Designing a nanobody against ribosomal protein bL9c

Our target was the large ribosomal subunit protein bL9c of flowering plants (Mesangiospermae), or possibly one domain of it: MVILTEDVEELGRKGDSLKVRAGFYRNFLLPKGKAQLLTPEVLKEMQLEQERIEAEKQRVKEEAQQLARVFETIGAFKHFADSFALIGSVTAQDLVDIIKSQLNRDVDKRLVTVPEIREVGEYAAEIKLHPDVTARVRLNVFAK

Our starting binder was this nanobody, numbered sequentially along the chain: EVQLVESGGGLVQAGGSLRLSCVASGITLRDSALAWYRQPPGNERDWVATIAGSIIAYADSVKGRFTVSRDNAKNTLYLQMNSLEPEDTATYYCWDNDHRIWGQGTLVTVSS

A model of the two together, with the target as the first chain:
């Protein structure tokens, strides 16, 4: 069993593990730096790295879930529309600014979805915090 | 019995300080999203502050004056309120978002 250290035409991609004849490994793959033996030590290192990667993915998701829970506890973000000129112009950037003010957090406005707002009332916006985590944010729009 | 009990409310002069406590029994606060709300007389309950893990958030009206914290060893949520104003007069409630339970409230009155 060997693991490829680079892509090898007609054999596999970098990182694939496969059985090869000892002569092929010894005379072709090893001298050209295209593979190494899949020893118990290499296998252990690969398993530890996979565990680290999965732990980091889970950590990022958990942070996003915590932030979504924070949004859930906020009753509603308040937005004051100034005259008719501001009604219907509530944007993702307006919500980003409110979030920065109340949560001291920077949010990419491209991840924020704000419904069309034409009059005062209560609305729901969405923030995609992670591929599997979307926060629902209540927004109350008032006249000044 | 599962309950949250707030304490530390009272009458204070404007500019003064109070520290509210919310002690949980029957549940553990350690990993919960926890919040403080307040209900001014004759008004709806308004969000004040939230703590969840390392994330802390404040309503604009209290930012810089109030500090939320948690002591996991004492199973207690705190709200330190400084530079109190008459507008801060309200019944203050703690909320455990994960267990969906309210405290009974503690009254804070700020006189001018």
């Amino acid at each position: 069993m060997v693991i490829l250290t680079e892509d090898v035409e007609e054999l596999g991609r970098k990182g694939d593990s496969l059985k090869v004849r000892a002569g092929f490994y010894r005379n072709f793959l090893l001298p050209k730096g295209k593979a190494q033996l899949l020893t118990p030590e290499v296998l252990k290192e690969m398993q530890l790295e996979q565990e680290r990667i999965e732990a980091e993915k889970q950590r990022v998701k958990e942070e996003a879930q915590q932030l979504a829970r924070v949004f859930e506890t906020i009753g509603a973000f308040k937005h004051f529309a100034d005259s008719f000129a501001l009604i219907g112009s509530v944007t993702a950037q307006d919500l980003v600014d409110i979030i920065k003010s109340q949560l001291n957090r920077d949010v990419d406005k491209r991840l924020v979805t704000v419904p069309e707002i034409r009059e005062v009332g209560e609305y729901a916006a969405e923030i995609k915090l992670h591929p599997d985590v979307t926060a629902r944010v209540r927004l109350n729009v008032f006249a000044k | 019995e599962v309950q949250l009990v707030e304490s530390g409310g009272g009458l204070v002069q404007a500019g003064g300080s109070l520290r509210l406590s919310c002690v949980a029994s029957g549940i553990t606060l350690r990993d919960s999203a926890l919040a403080w709300y307040r209900q001014p007389p004759g008004n709806e309950r308004d969000w004040v502050a939230t703590i969840a893990g390392s994330i802390i958030a404040y309503a604009d009206s209290v930012k810089g004056r109030f500090t939320v914290s948690r002591d996991n060893a004492k199973n207690t949520l705190y709200l330190q309120m400084n530079s109190l104003e008459p507008e801060d007069t309200a019944t203050y409630y703690c909320w455990d978002n994960d267990h969906r339970i309210w405290g009974q409230g503690t009254l804070v009155t700020v006189s001018s």

Every structure and binding outcome here was predicted by computer, and none was measured.

We began with T50Q and G53H, both in the binder's CDR2. With these engineered in, the target was predicted to find the nanobody a much looser partner. T50 had rested against the target's helical V70 and T73 and hydrogen-bonded to T73, while G53 had only grazed its Q66. The variant could not be placed reliably, so either larger side chain might have been responsible. The starting sequence remained the working design.

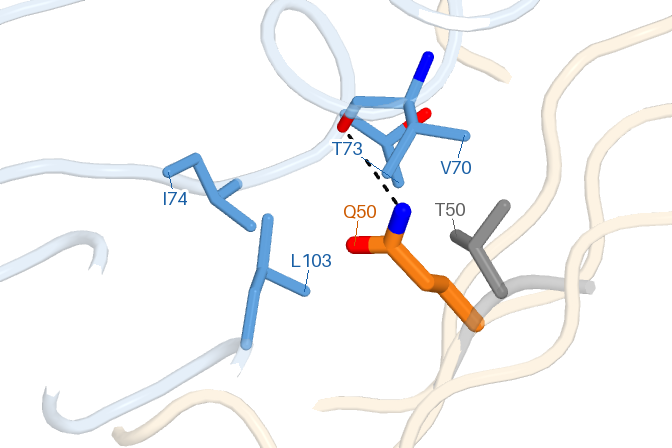
T50Q beside target V70, T73, I74 and L103, with the old side chain gray, the new one orange and target residues blue. In every panel, a dashed line is a polar contact in that particular model; only those that persist from model to model count as bonds in the text.

The next design paired S32Y in CDR1 with A57I in CDR2. Binding-wise, it was predicted to be impaired. The tyrosine found no lasting contact, whereas the isoleucine extended alanine's contact with target L103 to V70 and I74. But the binder's framework residues D60 and K63 lost their hydrogen bonds to target S101, so perhaps the extra bulk had pushed that edge away. We kept neither edit.

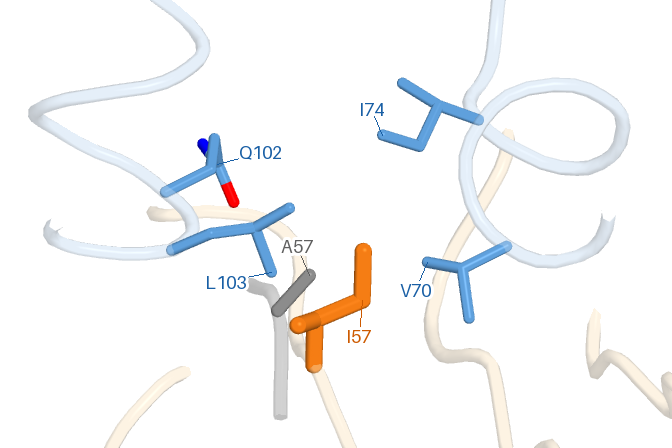
A57I with target V70, I74, Q102 and L103.

Then came S32P and A33H in CDR1, with G53E. The predicted consequence was weaker binding. H33 gained hydrogen bonds to target R69, while P32 and E53 merely brushed that arginine. Meanwhile binder D31 lost its backbone hydrogen bond to R69, and binder T50 and I55 lost contact with target V70 and L67, respectively. The new bonds apparently did not repay those losses, and the edits were dropped.

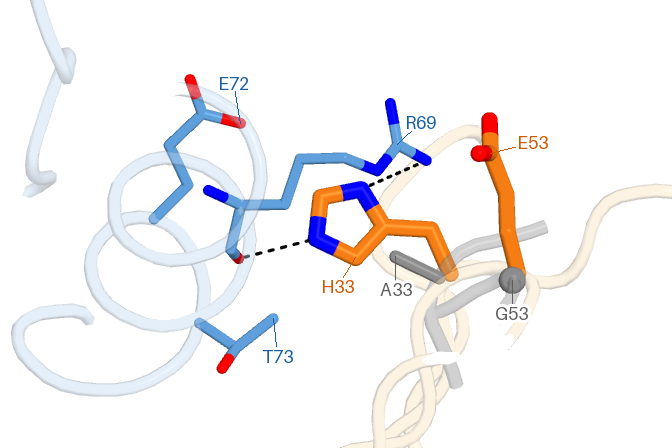
A33H and G53E near target R69, E72 and T73, with the old binder laid onto the new pose.

With S32N and the CDR3 edit R100K, the target was expected to find an essentially unchanged partner. Asparagine skimmed target R69 as serine had, and lysine came just within reach of target E72, where arginine had held no regular contact. Such marginal encounters fitted the flat result, and the working design stood.

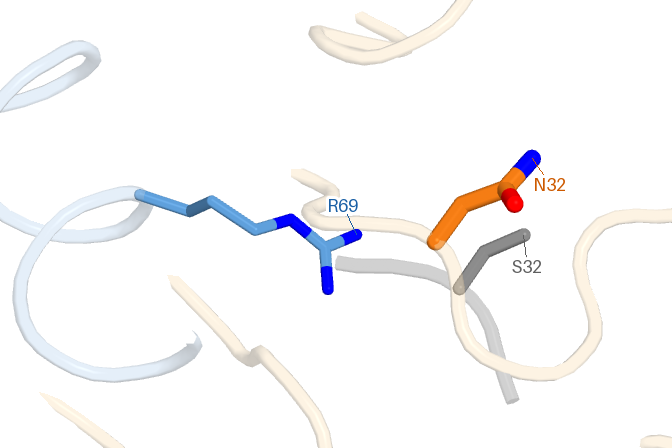
S32N beside target R69.

Another design combined S32G, A35G in CDR1, and G53Y. Its predicted binding was severely impaired, and no trustworthy complex emerged. A35 had lain against target T73, and glycine removed the methyl group available for that contact. Tyrosine put a large ring near target Q66. Either could have mattered, and we carried nothing forward.

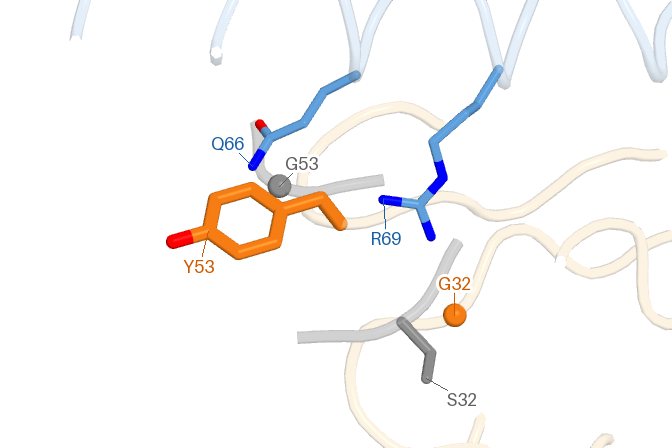
G53Y and S32G with target Q66 and R69.

We next saw S32V with A52K in CDR2. The computed consequence was greatly weakened binding, with no dependable placement. A52 had sat lightly against target Q66 and V70. A positive charge beside that valine, and near the target's positive R69, was plausibly unwelcome, though the accompanying edit left the cause open. Both were discarded.

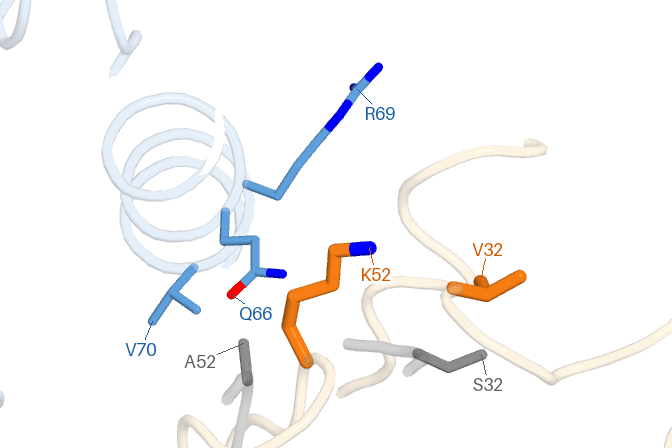
A52K and S32V with target Q66, R69 and V70.

When T50Q, G53L and Y58L went into CDR2 together, the model predicted a far looser partner for the target. Once more the threonine that had bonded to target T73 was gone, along with a tyrosine at the fringe of target Q102. With no credible arrangement to inspect, we could not apportion blame, and the working design stayed.

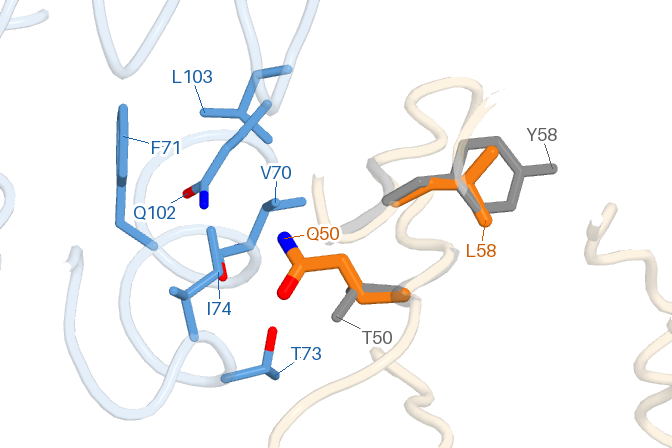
T50Q and Y58L near target V70, F71, T73, I74, Q102 and L103, with the variant laid onto the earlier design's pose.

The following design carried S32G with N97S and D98Y in CDR3. Binding-wise, it was predicted to be about unchanged. Yet the binder had given up the hydrogen bond from N97 to target E72 and the salt bridge from D98 to target R69, leaving glancing contacts. Elsewhere, binder A33 reached target V70, and binder D60 switched its hydrogen bond from target S101 to Q102. Those shifts may have compensated, or the CDR3 bonds may have been worth little. The edits were not adopted.

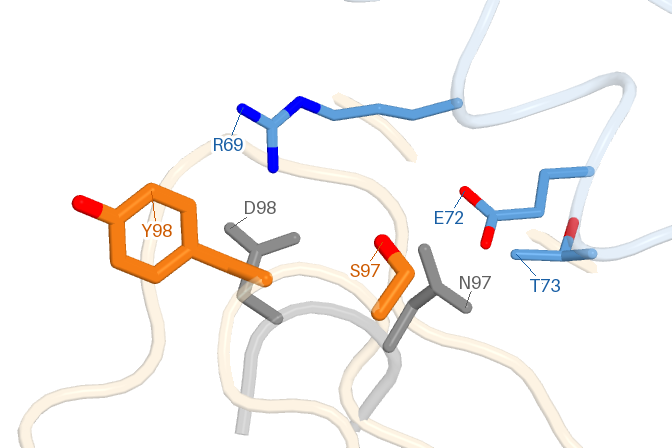
N97S and D98Y with target R69, E72 and T73.

For T50K with G53Y, the predicted consequence was much weaker binding. The complex was too uncertain to read. Lysine would have brought a long, charged chain where a compact threonine had fitted against target V70 and T73, but the tyrosine was equally a suspect. We retained neither.

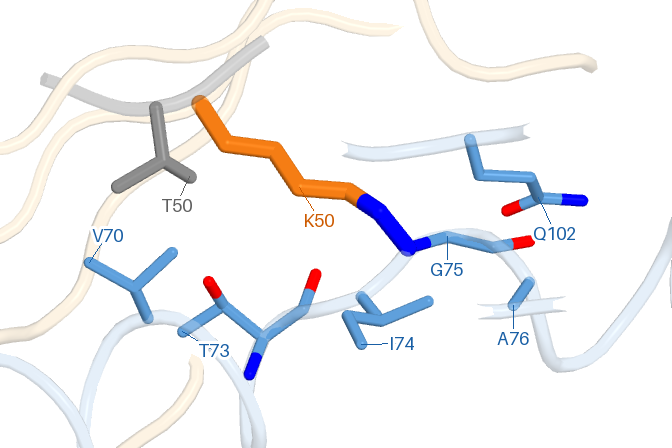
T50K among target V70, T73, I74, G75, A76 and Q102.

Given A33I and A52L, the target was predicted to find the nanobody a tighter partner. I33 leaned on target R69 as alanine had, while L52 turned a faint touch into real packing against target Q66 and V70. Leucine's nonpolar branch probably suited that valine and the glutamine's carbon stem. Binder W47, A57 and K63 also gained contacts with target G75, I74 and S101, respectively, although binder D31 lost its bond to R69 and A35 left T73. The pair shared the credit, and this became the working design.

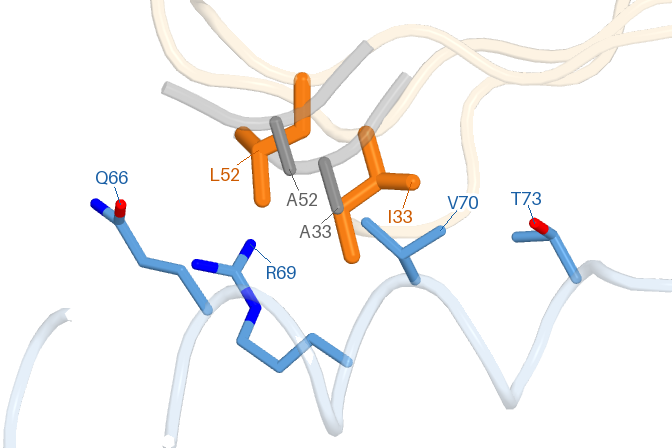
A52L and A33I with target Q66, R69, V70 and T73.

Onto that went A57S, Y58I and D98S. Binding-wise, the variant was computed to be badly impaired, and its position on the target was unresolved. A57 had nestled against target I74 and L103, a greasy spot likely to disfavor serine's hydroxyl. Y58 had made a backbone-to-backbone hydrogen bond with target Q102, and D98 had paired with target R69. Since an earlier design had tolerated losing D98, I suspected the CDR2 edits more. All were dropped.

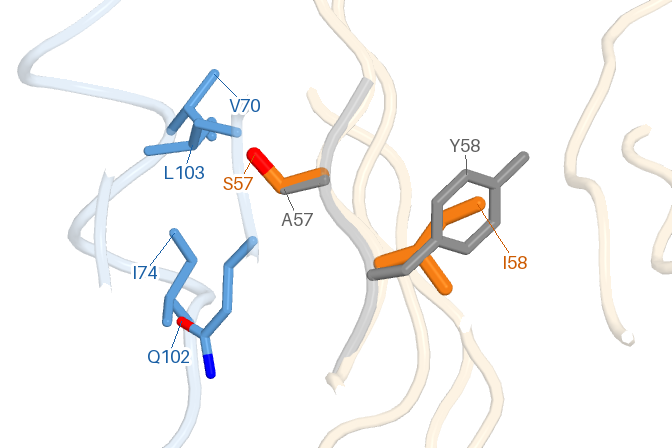
A57S and Y58I near target V70, I74, Q102 and L103, with the variant laid onto the earlier design's pose.

Next were S32H, the reversion I33A, and R100K. The predicted consequence was stronger binding. H32 and A33 touched the target only lightly, around R69, but K100 now formed a salt bridge with target E72. Binder D31 regained its backbone bond to R69, L52 spread onto that arginine, and framework D46 paired with K78 on a target strand, though binder W47 and A57 shed some packing. The charge pairs plausibly helped, but R100K had brought no gain alongside S32N, so context seemed to matter. These edits all entered the working design.

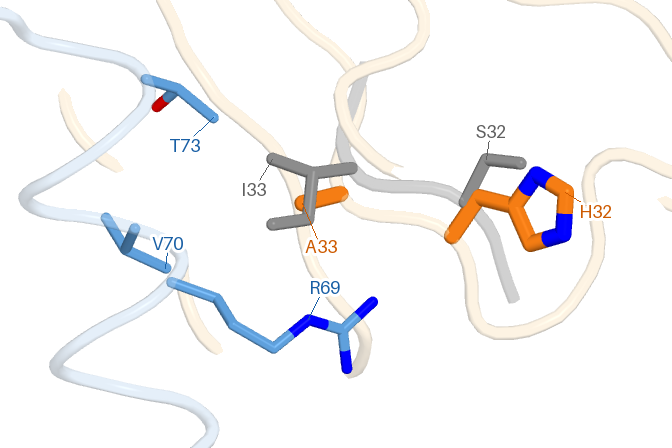
I33A and S32H with target R69, V70 and T73.

With A33Q and A57I added, the target was expected to find a far looser partner. No convincing complex was obtained. The small binder alanines had faced target R69 and T73 at position 33 and target L103 at position 57. Crowding was conceivable, especially at 57, since position 33 had accepted isoleucine before. The working design held.

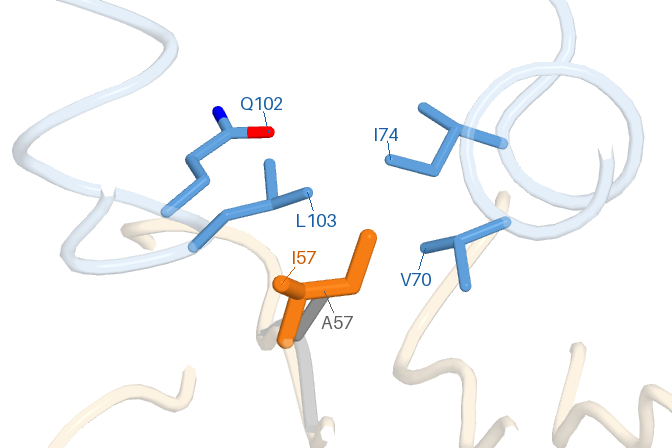
A57I near target V70, I74, Q102 and L103, with the variant laid onto the earlier design's pose.

Then A57I was paired with its neighbor I56L. Predicted binding was heavily impaired. L56 gave up isoleucine's slight contact with target Q102 and L103, while I57 reached target V70 as well as L103. Binder Y37 gained a hydrogen bond to the backbone of target G75, but binder T50 lost V70, I55 lost Q66, and Y58 lost its backbone bond to Q102. Again the isoleucine seemed to win contacts at other residues' expense, and we kept neither edit.

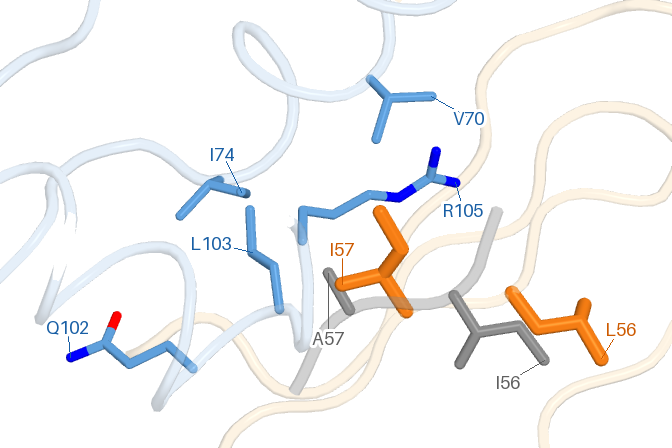
A57I and I56L with target V70, I74, Q102, L103 and R105.

The design with T50R, L52F and Y58K had sharply weakened binding as its predicted consequence. It replaced the binder's threonine against target T73, its leucine against Q66, R69 and V70, and its tyrosine beside Q102. Added positive charge and a rigid ring might both have fitted poorly, but there was no reliable structure to tell us. These edits were set aside.

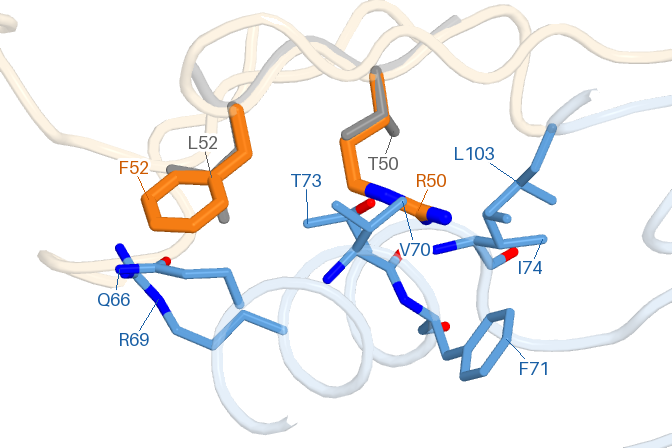
T50R and L52F near target Q66, R69, V70, F71, T73, I74 and L103, with the variant laid onto the earlier design's pose.

With T50N and A59T in CDR2, the target was again predicted to find a much looser partner. N50 only skirted target V70, T73 and I74, without threonine's hydrogen bond, while T59 stayed as peripheral to target Q102 as alanine had been. Binder A33 and W47 gained some packing, and K63 lost some. Threonine's combination of methyl and hydroxyl was the likelier loss, and the working design stood.

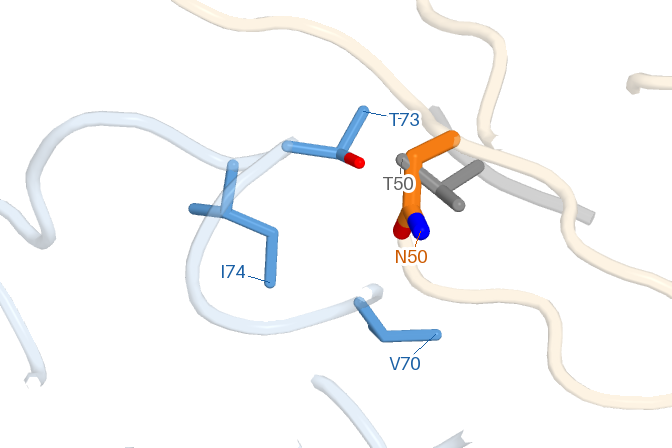
T50N with target V70, T73 and I74.

The best design overall therefore differed from the start by S32H, A52L and R100K. It was predicted to bind far better, with moderate confidence in the modelled interface: EVQLVESGGGLVQAGGSLRLSCVASGITLRDHALAWYRQPPGNERDWVATILGSIIAYADSVKGRFTVSRDNAKNTLYLQMNSLEPEDTATYYCWDNDHKIWGQGTLVTVSS

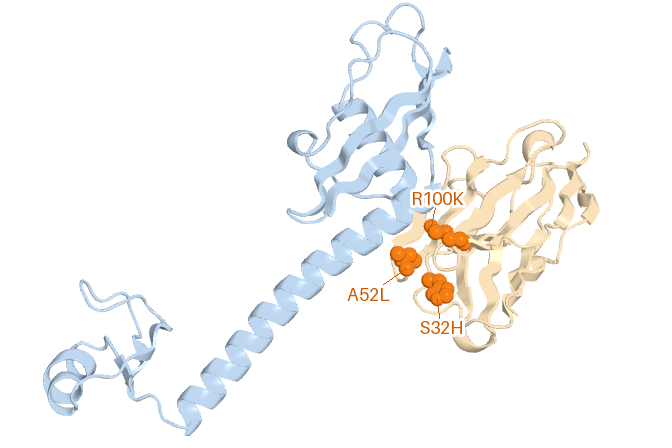
The whole final complex, with the target pale blue, the binder pale orange and side chains that differ from the start as orange spheres.

So what did this target want? The predictions favored close nonpolar packing along its helix from Q66 to I74. On the binder, that meant threonine at 50 against V70 and T73, leucine at 52 and isoleucine at 55 over Q66 and V70, tryptophan at 47 against I74, and a small alanine at 57 beside L103. Around this core they favored polar partners: binder Y37 for the T73 backbone, and binder Y58, D60 and K63 for S101 and Q102. Binder K100, D46 and D98 offered opposite charges to target E72, K78 and R69, although D98 appeared replaceable.

The predictions argued against longer or charged side chains at binder position 50, anything replacing G53, isoleucine or serine at 57, lysine or phenylalanine at 52, and losing Y58. Those edits always came with others, so each warning remained an inference. Above all, the predictions favored new contacts that left most of the surrounding interface in place.